# An antibody against a plastocyanin-like domain from Rhodococcus

Let's begin with a methionine. It sits in a loop of our target, a plastocyanin-like domain-containing protein from Rhodococcus, and both chains of our starting antibody Fv close around it. Every effect on binding you hear about comes from a computed score of a modelled interface, with no experiment behind it.

The target, possibly a single domain of the protein: MTNTEPWAVSIDGGKFRFTNATDERAVMVTLQGVGSDYQDAVPAPVNPGESFAVKITGGAGVRINWTTLPTRHHTWVYTR

The starting Fv: VH: QVQLQESGAEVMKPGASVKISCKATGYVSPNAVMEWVKQRPGHGLEWIGEIDLEDLSTYYNEKFKGKATFTADTSSNTAYMQLSSLTSEDSAVYYCARVDEDGVYWGQGTTLTVSS VL: DIELTQSPATLSVTPGDSVSLSCRASQSVDEYLHWYQQKSHESPRLLIKYATQLESGIPSRFSGSGSGTDFTLSINSVETEDFGMYFCQQFLQPPATFGGGTKLEIK

Backbone model:
């Protein structure tokens, strides 16, 4: 049985690290602050088990949006 | 099959704001994103950004942050783009494009003319 | 931003000719590239998805090839309804970007 959360979160220095905990490659990965103007994007696909790190500025967390094949859209909210 | 109908052409003065609508009809998949695209003669196609139609989260191309604002009304299957502080550089055709697992579907385009 | 460079800017041909249109990315976009056709005063129309997959309802004279940074749209035996603009688009990472287009026109 796989992990029900799509992203695993850890601290990487002054950044938050998100690891793809799904079995699908994520593309068009964007981040939007919850309660802030923060916006960011991952400049590469994130394969299963791969990660990215971002410096979240402000707000109560971040919403991560991404696409998997064929063209399914996904949203997940991290609350800090 | 999904069809997208955009609002009609607009003629606006500099400094004004305009709100372009994009209504989806036919079968509408809940898992979709609405993208907005600008086209000017000689400048090709520019991606403005997107709004997730399920949770209404937005992402803007940095070039258009502060210029464009996306909203949507899920009860009417209508997405909106507001353009603020209009200048002549905003004169263009604006497309909505709906992306779901079946394909990419485009509106007919909305021509915006900004002149004094 | 990933830049997509299309060449040639204009391609003048006679119906029946076979042509190839180029799209080059400034960095790899793997297979996350679409091809669109746009006729005068019309919205874009999806032709090829994921670099190589022909969209349903598109004539088989259209084909796409390539991956990574170099992509080609081929039209085998151009027909009169094929004249217009052709754009590539990457959607590996935001902002999604389009090539400048290739105009296919009658000679």
């Amino acid at each position: 049985m796989t992990n029900t959360e799509p992203w695993a979160v850890s601290i990487d220095g002054g950044k938050f690290r998100f690891t793809n905990a799904t079995d699908e490659r994520a593309v068009m990965v964007t981040l939007q602050g919850v309660g802030s103007d923060y916006q960011d994007a991952v400049p590469a696909p994130v394969n299963p088990g791969e990660s990215f790190a971002v410096k979240i500025t402000g707000g109560a967390g971040v919403r991560i949006n991404w696409t998997t094949l064929p063209t399914r859209h996904h949203t997940w909210v991290y609350t800090r | 099959q999904v069809q997208l109908q955009e609002s009609g052409a607009e003629v606006m003065k500099p400094g004004a704001s305009v709100k372009i609508s994009c209504k989806a009809t036919g079968y509408v998949s809940p898992n979709a994103v609405m993208e907005w695209v600008k086209q000017r003669p000689g400048h090709g196609l520019e991606w403005i950004g997107e709004i997730d139609l399920e949770d209404l989260s937005t992402y803007y191309n940095e070039k258009f942050k502060g210029k464009a604002t996306f909203t949507a009304d899920t009860s009417s299957n209508t997405a909106y783009m507001q353009l603020s502080s209009l200048t002549s550089e905003d004169s263009a055709v604006y497309y909505c494009a709906r992306v779901d697992e079946d394909g990419v579907y485009w509106g007919q385009g909305t021509t915006l003319t900004v002149s004094s | 931003d990933i830049e997509l460079t299309q060449s040639p800017a204009t391609l003048s041909v006679t119906p029946g000719d076979s042509v190839s249109l180029s799209c080059r990315a400034s960095q790899s976009v793997d297979e996350y590239l679409h091809w669109y056709q746009q006729k005068s005063h019309e919205s874009p129309r999806l032709l090829i998805k994921y670099a190589t997959q022909l969209e349903s309802g598109i004539p088989s004279r259209f084909s796409g090839s390539g991956s990574g940074t170099d992509f080609t749209l081929s039209i085998n035996s151009v027909e009169t309804e094929d004249f217009g603009m052709y754009f590539c688009q990457q959607f590996l990472q935001p902002p999604a970007t389009f090539g400048g287009g290739t105009k296919l026109e009658i000679k």

Numbering is sequential along each chain. H: marks the antibody's heavy chain, L: marks its light chain, and residues without a prefix belong to the target.

Our methionine is Met28, surrounded by H:Trp47, L:Phe91 and L:Pro94, with its backbone hydrogen-bonded to that of L:Leu92. The light chain also covers neighbouring loops, while the heavy chain lies across strands bearing Gln32, Arg63, Asn65 and His73. Each trial starts from the best design so far.

## Around His73 and the neighbouring strands

Our first trial is H:N31D, and predicted affinity is lower. In CDR-H1, H:Asn31 rests against His73 and hydrogen-bonds to its backbone. Aspartate keeps the shape but trades a hydrogen-bond donor for a charge, which may be the trouble. The variant's pose is too uncertain to tell, and we set it aside.

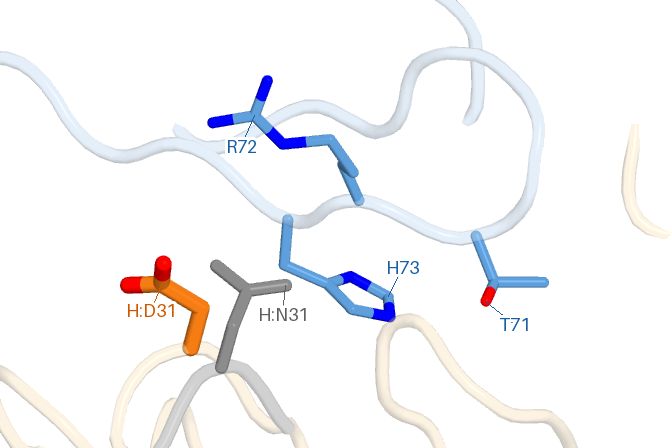
H:N31D beside Thr71, Arg72 and His73, with the old side chain gray, the new one orange and the target's residues blue. The close-ups each come from a single predicted structure, whose polar contacts are dashed; some don't hold up in repeat predictions, and the text doesn't count them.

Next comes H:Y59P/H:E101D, which scores far below the starting design. H:Tyr59, in CDR-H2, lies across Thr30, Gln39 and Ala41, and H:Glu101, in CDR-H3, pairs its backbone with that of Thr71. Proline removes a broad ring and constrains the backbone, while aspartate shortens a side chain. With no reliable pose and both changes made together, we cannot assign the blame.

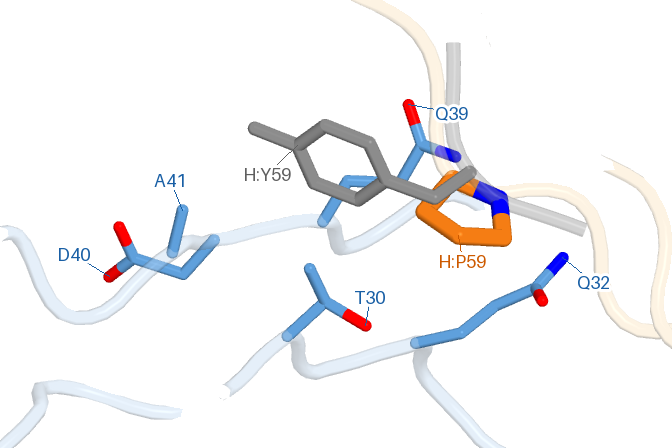
H:Y59P with Thr30, Gln32, Gln39, Asp40 and Ala41.

With H:D52Y/H:V99Q, predicted binding is improved. H:Asp52 in CDR-H2 only grazes Asn65 and His73, whereas tyrosine settles against Asn65. In CDR-H3, glutamine keeps the backbone hydrogen bond that valine makes to His73, and also reaches Thr71 to pack and hydrogen-bond there. H:Glu101 comes against Pro70, though L:Tyr50 loses its bond to that proline's backbone. Both longer side chains plausibly fill unused space, and either could be responsible. We carry the pair forward.

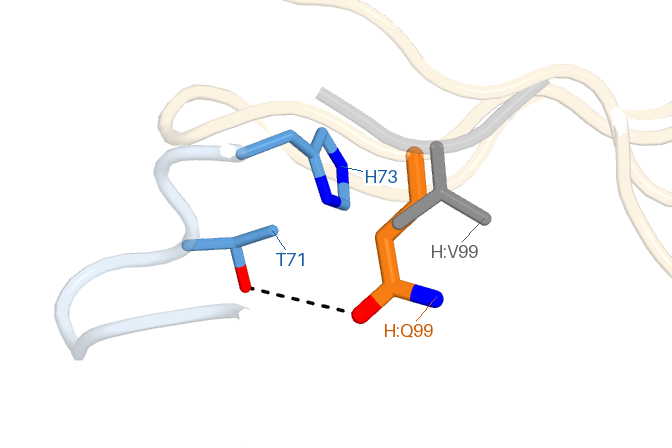
H:V99Q with Thr71 and His73.

For H:S57D/L:Y32A, predicted affinity is far lower than for our new best design so far. H:Ser57 in CDR-H2 hydrogen-bonds to Asn65, and L:Tyr32 in CDR-L1 covers Arg25, Val27 and Leu69. Alanine cannot span that patch, and aspartate brings charge to a small, neutral position. Either might be costly, but no dependable pose emerges.

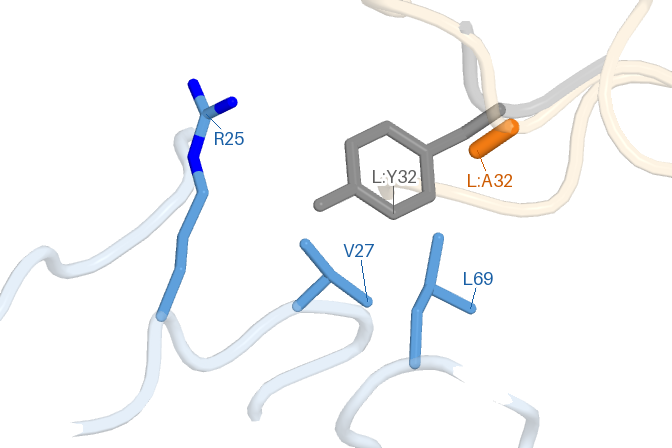
L:Y32A, laid onto the earlier design's pose, with Arg25, Val27 and Leu69.

We return to CDR-H1 with H:N31K, and predicted binding is greatly reduced. At this stage H:Asn31 only brushes His73, and the lysine variant cannot be placed with confidence, so contacts explain little. Since both charges fare worse here, I infer that the position prefers a neutral side chain.

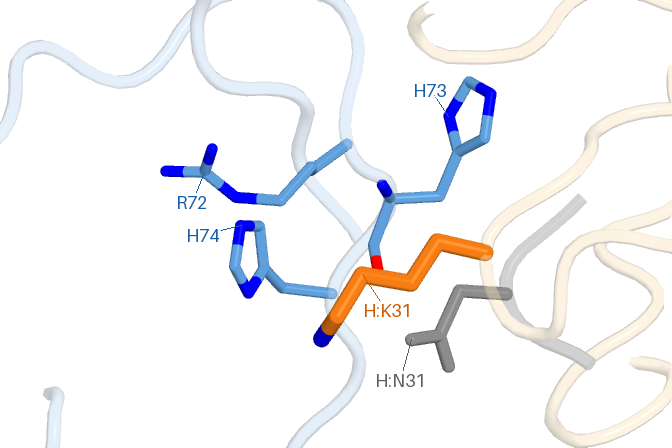
H:N31K, laid onto the earlier design's pose, near Arg72, His73 and His74.

## The Pro43 loop and the central strands

Now take L:Q93Y in CDR-L3. Predicted affinity is higher. Glutamine touches Pro43, and tyrosine extends that contact to Ala44, probably because a flat ring suits this nonpolar stretch of loop. Elsewhere, H:Ser57 gains packing against Gln32, H:Tyr59 against Asp40 and L:Tyr50 against Pro70. The tyrosine stays.

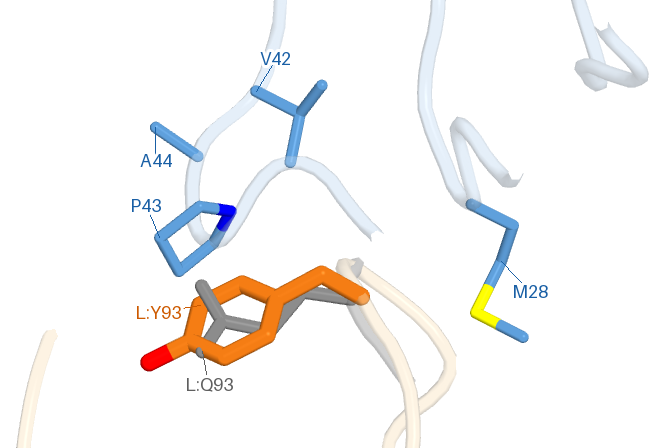
L:Q93Y with Met28, Val42, Pro43 and Ala44.

H:D55T, in CDR-H2, scores above the best design so far. Aspartate forms a salt bridge with Arg63 and a hydrogen bond with Thr75; threonine gives up both and simply packs against the same residues. Meanwhile, H:Tyr52 and H:Gln99 close in on His73, and H:Ser57 switches from packing on Gln32 to hydrogen-bonding with it. Perhaps the salt bridge does little to repay the cost of stripping water from its charges, or the loop sits better without it. We keep the threonine.

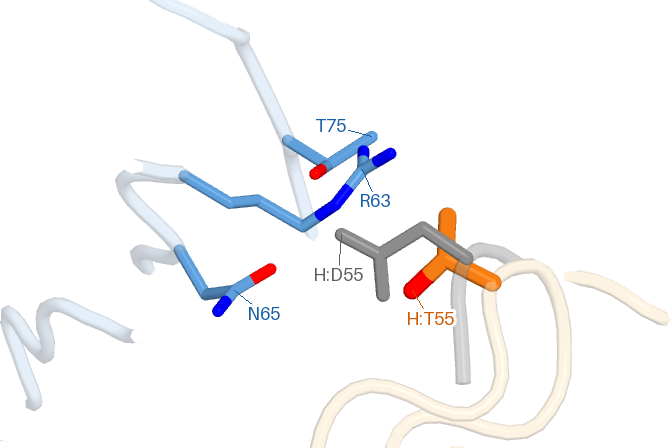
H:D55T with Arg63, Asn65 and Thr75.

After H:D100E, in CDR-H3, predicted binding is essentially unchanged. Aspartate skims Thr71 and His73, glutamate skims only Thr71, and H:Asn31 eases away from His73. The extra length seems to find nothing useful, so aspartate remains.

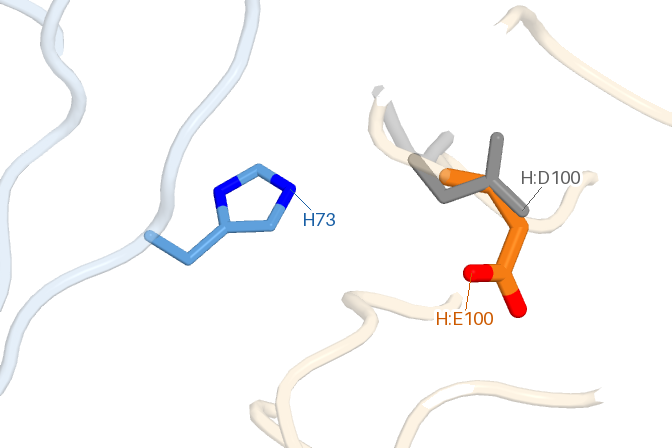
H:D100E beside His73.

Back in CDR-L3, L:P94T gives a far lower predicted affinity. Proline fits against Met28, Thr30 and Ala41, and threonine loses Thr30. L:Phe91 also loses its packing on Met28, L:Leu92 its backbone bond to Met28, and L:Tyr50 its bond to Pro70. L:Tyr93 regains Ala44, a contact that comes and goes. My reading is that proline's rigid ring holds this loop in shape around the methionine.

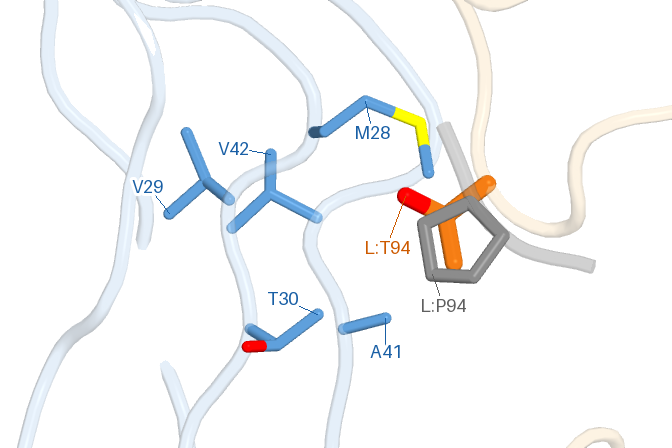
L:P94T with Met28, Val29, Thr30, Ala41 and Val42.

The next trial, H:S57H, scores far below the best design so far. Serine's hydroxyl links Gln32 and Asn65. Histidine makes neither hydrogen bond and leans on Gln32 and Arg63 instead, suggesting that a ring cannot reproduce serine's close polar fit.

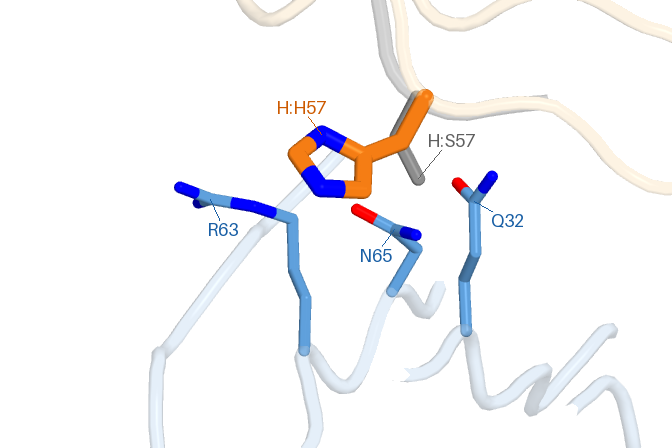
H:S57H with Gln32, Arg63 and Asn65.

At the same position, H:S57Y leaves predicted binding sharply reduced. Tyrosine also swaps serine's hydrogen bonds for packing on Gln32 and Arg63. In addition, H:Tyr52 loses His73 and H:Thr58 loses its hydrogen bond to Gln32. Together with histidine, and less directly the earlier aspartate pair, this points to a need for something small and neutral. Serine stays.

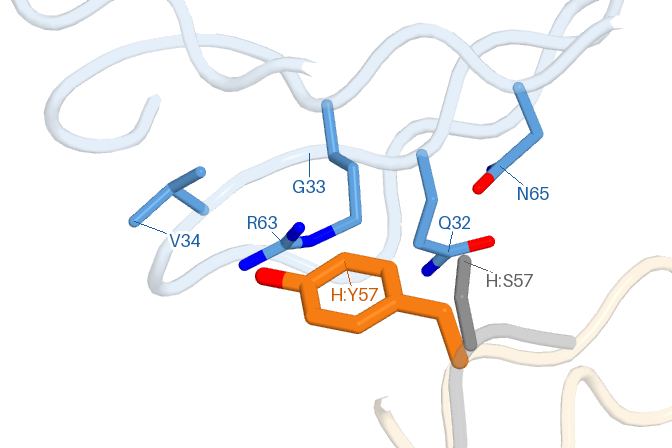
H:S57Y with Gln32, Gly33, Val34, Arg63 and Asn65.

## The light chain at Val27 and Arg25

With L:L92A, predicted affinity is much lower. This CDR-L3 leucine packs against Val27 and Pro45. Alanine preserves the backbone hydrogen bond to Met28 but reaches neither nonpolar neighbour, and L:Tyr93 touching Ala44 does not compensate. The leucine's hydrophobic bulk appears to matter in its own right.

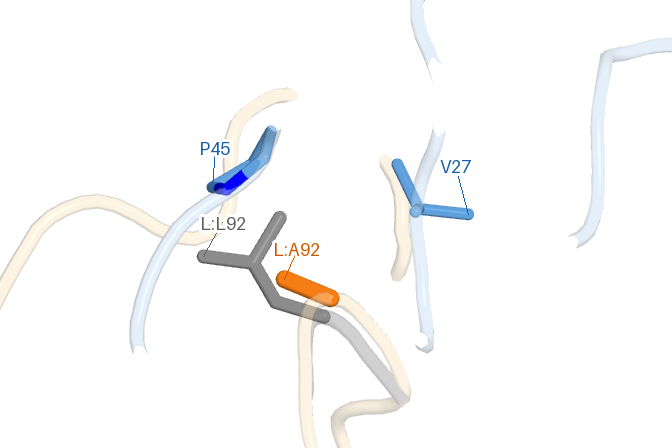
L:L92A with Val27 and Pro45.

In CDR-L1, L:D30E scores below the best design so far. Both acids form a salt bridge with Arg25, so the contacts don't account for the difference. The longer glutamate may give up more flexibility to make the same pairing. We retain aspartate.

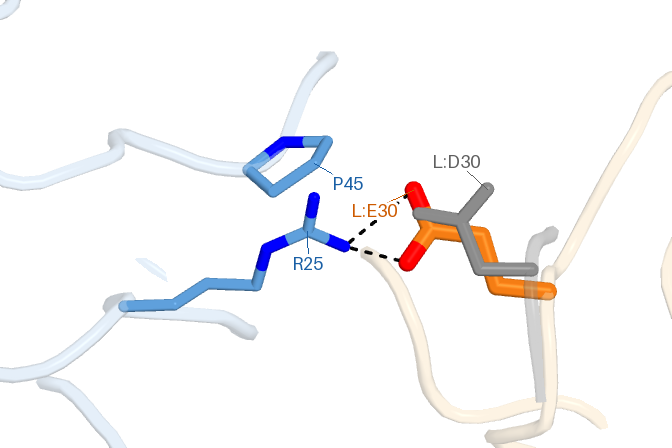
L:D30E with Arg25 and Pro45.

## The heavy chain from Gln32 to Thr71

Moving to CDR-H2, H:T58Y leaves predicted binding about unchanged. Threonine hydrogen-bonds to Gln32; tyrosine does too, adding packing and a bond from its backbone. H:Glu101 gains Pro70 and Arg72, and L:Tyr93 gains Ala44, but H:Thr55 loses Thr75 and H:Gln99 loses packing on His73. These shifts may cancel, and threonine remains.

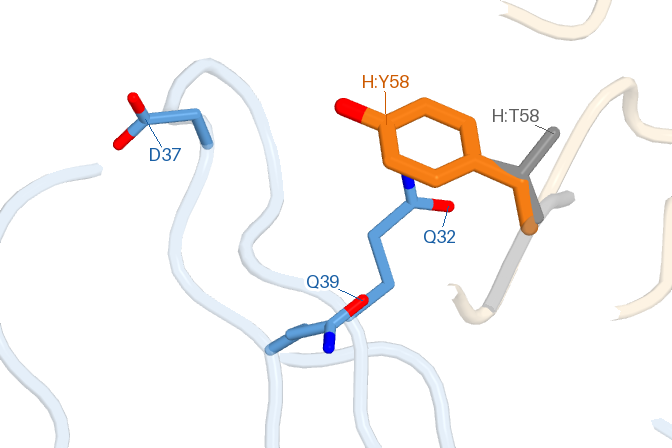
H:T58Y with Gln32, Asp37 and Gln39.

Next door, predicted affinity is lower for H:Y59W. Tryptophan covers Thr30, Gln39, Asp40 and Ala41 just as tyrosine does, and adds a hydrogen bond to the backbone of Asp40. However, H:Trp47 in the framework loses contact with Met28. The larger ring may disturb the methionine's enclosure, so an added bond need not mean a better fit.

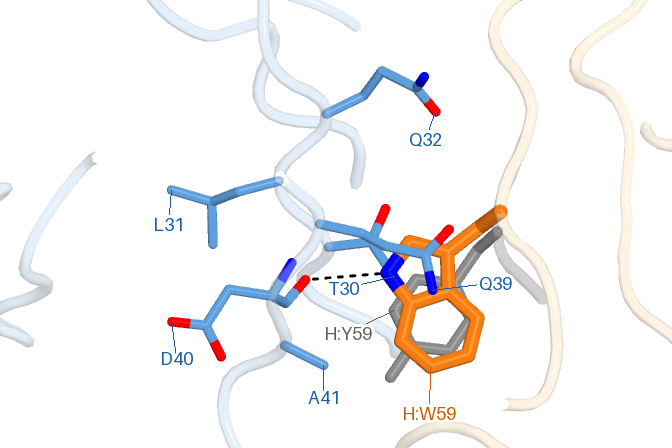
H:Y59W with Thr30, Leu31, Gln32, Gln39, Asp40 and Ala41.

H:E50S, also in CDR-H2, scores about level with the best design so far. Glutamate makes only glancing contact with Met28 and Thr30, and serine has no persistent contact at all. The acid seems to contribute little on balance, and we leave it in place.

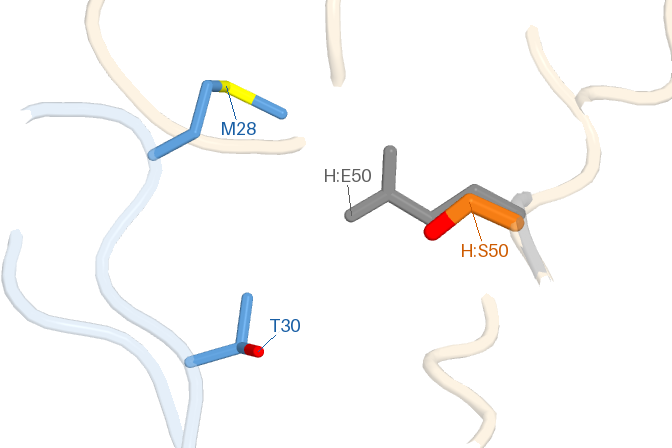
H:E50S near Met28 and Thr30.

For H:D100L, predicted binding is again effectively unchanged. Where aspartate skims Thr71 and His73, leucine only grazes Thr71. H:Glu101 gains Pro70, L:Tyr50 moves a hydrogen bond from the backbone of Pro70 to that of Thr71, and H:Thr55 and H:Gln99 lose packing on Thr75 and His73, respectively. With glutamate and leucine both tolerated, this side chain looks peripheral. The substitution is not kept.

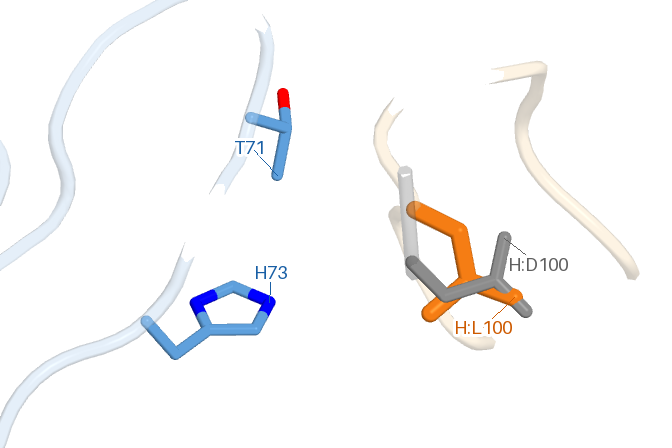
H:D100L with Thr71 and His73.

## The whole interface

The best design overall carries H:D52Y/H:D55T/H:V99Q/L:Q93Y. It scores far above the starting design, and its interface is modelled with confidence.

Its sequence: VH: QVQLQESGAEVMKPGASVKISCKATGYVSPNAVMEWVKQRPGHGLEWIGEIYLETLSTYYNEKFKGKATFTADTSSNTAYMQLSSLTSEDSAVYYCARQDEDGVYWGQGTTLTVSS VL: DIELTQSPATLSVTPGDSVSLSCRASQSVDEYLHWYQQKSHESPRLLIKYATQLESGIPSRFSGSGSGTDFTLSINSVETEDFGMYFCQQFLYPPATFGGGTKLEIK

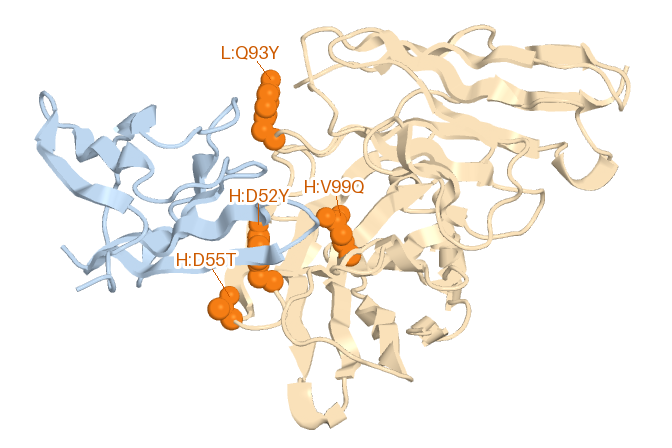
The final complex, with the target pale blue, the binder pale orange and side chains that differ from the start as orange spheres.

So what does this target want? Around Met28, the predictions favor a close nonpolar enclosure: H:Trp47 and L:Phe91 against the methionine, rigid L:Pro94 beside it, and L:Leu92 reaching Val27 and Pro45. They favor an aromatic L:Tyr93 over Pro43 and the short acid L:Asp30 opposite Arg25. L:Tyr32 covers Arg25 and Val27, though it was changed only as part of a pair.

Across the strands, they favor mostly neutral side chains of well-matched size: small H:Ser57 between Gln32 and Asn65, H:Thr55 against Arg63 and Thr75, H:Tyr59 over Thr30 and Gln39 to Ala41, and H:Asn31 at His73. H:Tyr52 and H:Gln99, supported as a pair, fill in around Asn65, Thr71 and His73. Heavy-chain positions 50, 58 and 100 tolerate the alternatives tried.

The predictions argue against charge at H:Asn31, rings at H:Ser57, enlarging H:Tyr59, lengthening L:Asp30, trimming L:Leu92 and loosening the loop at L:Pro94. On this surface, they favor an added bond or contact only when the surrounding fit survives it.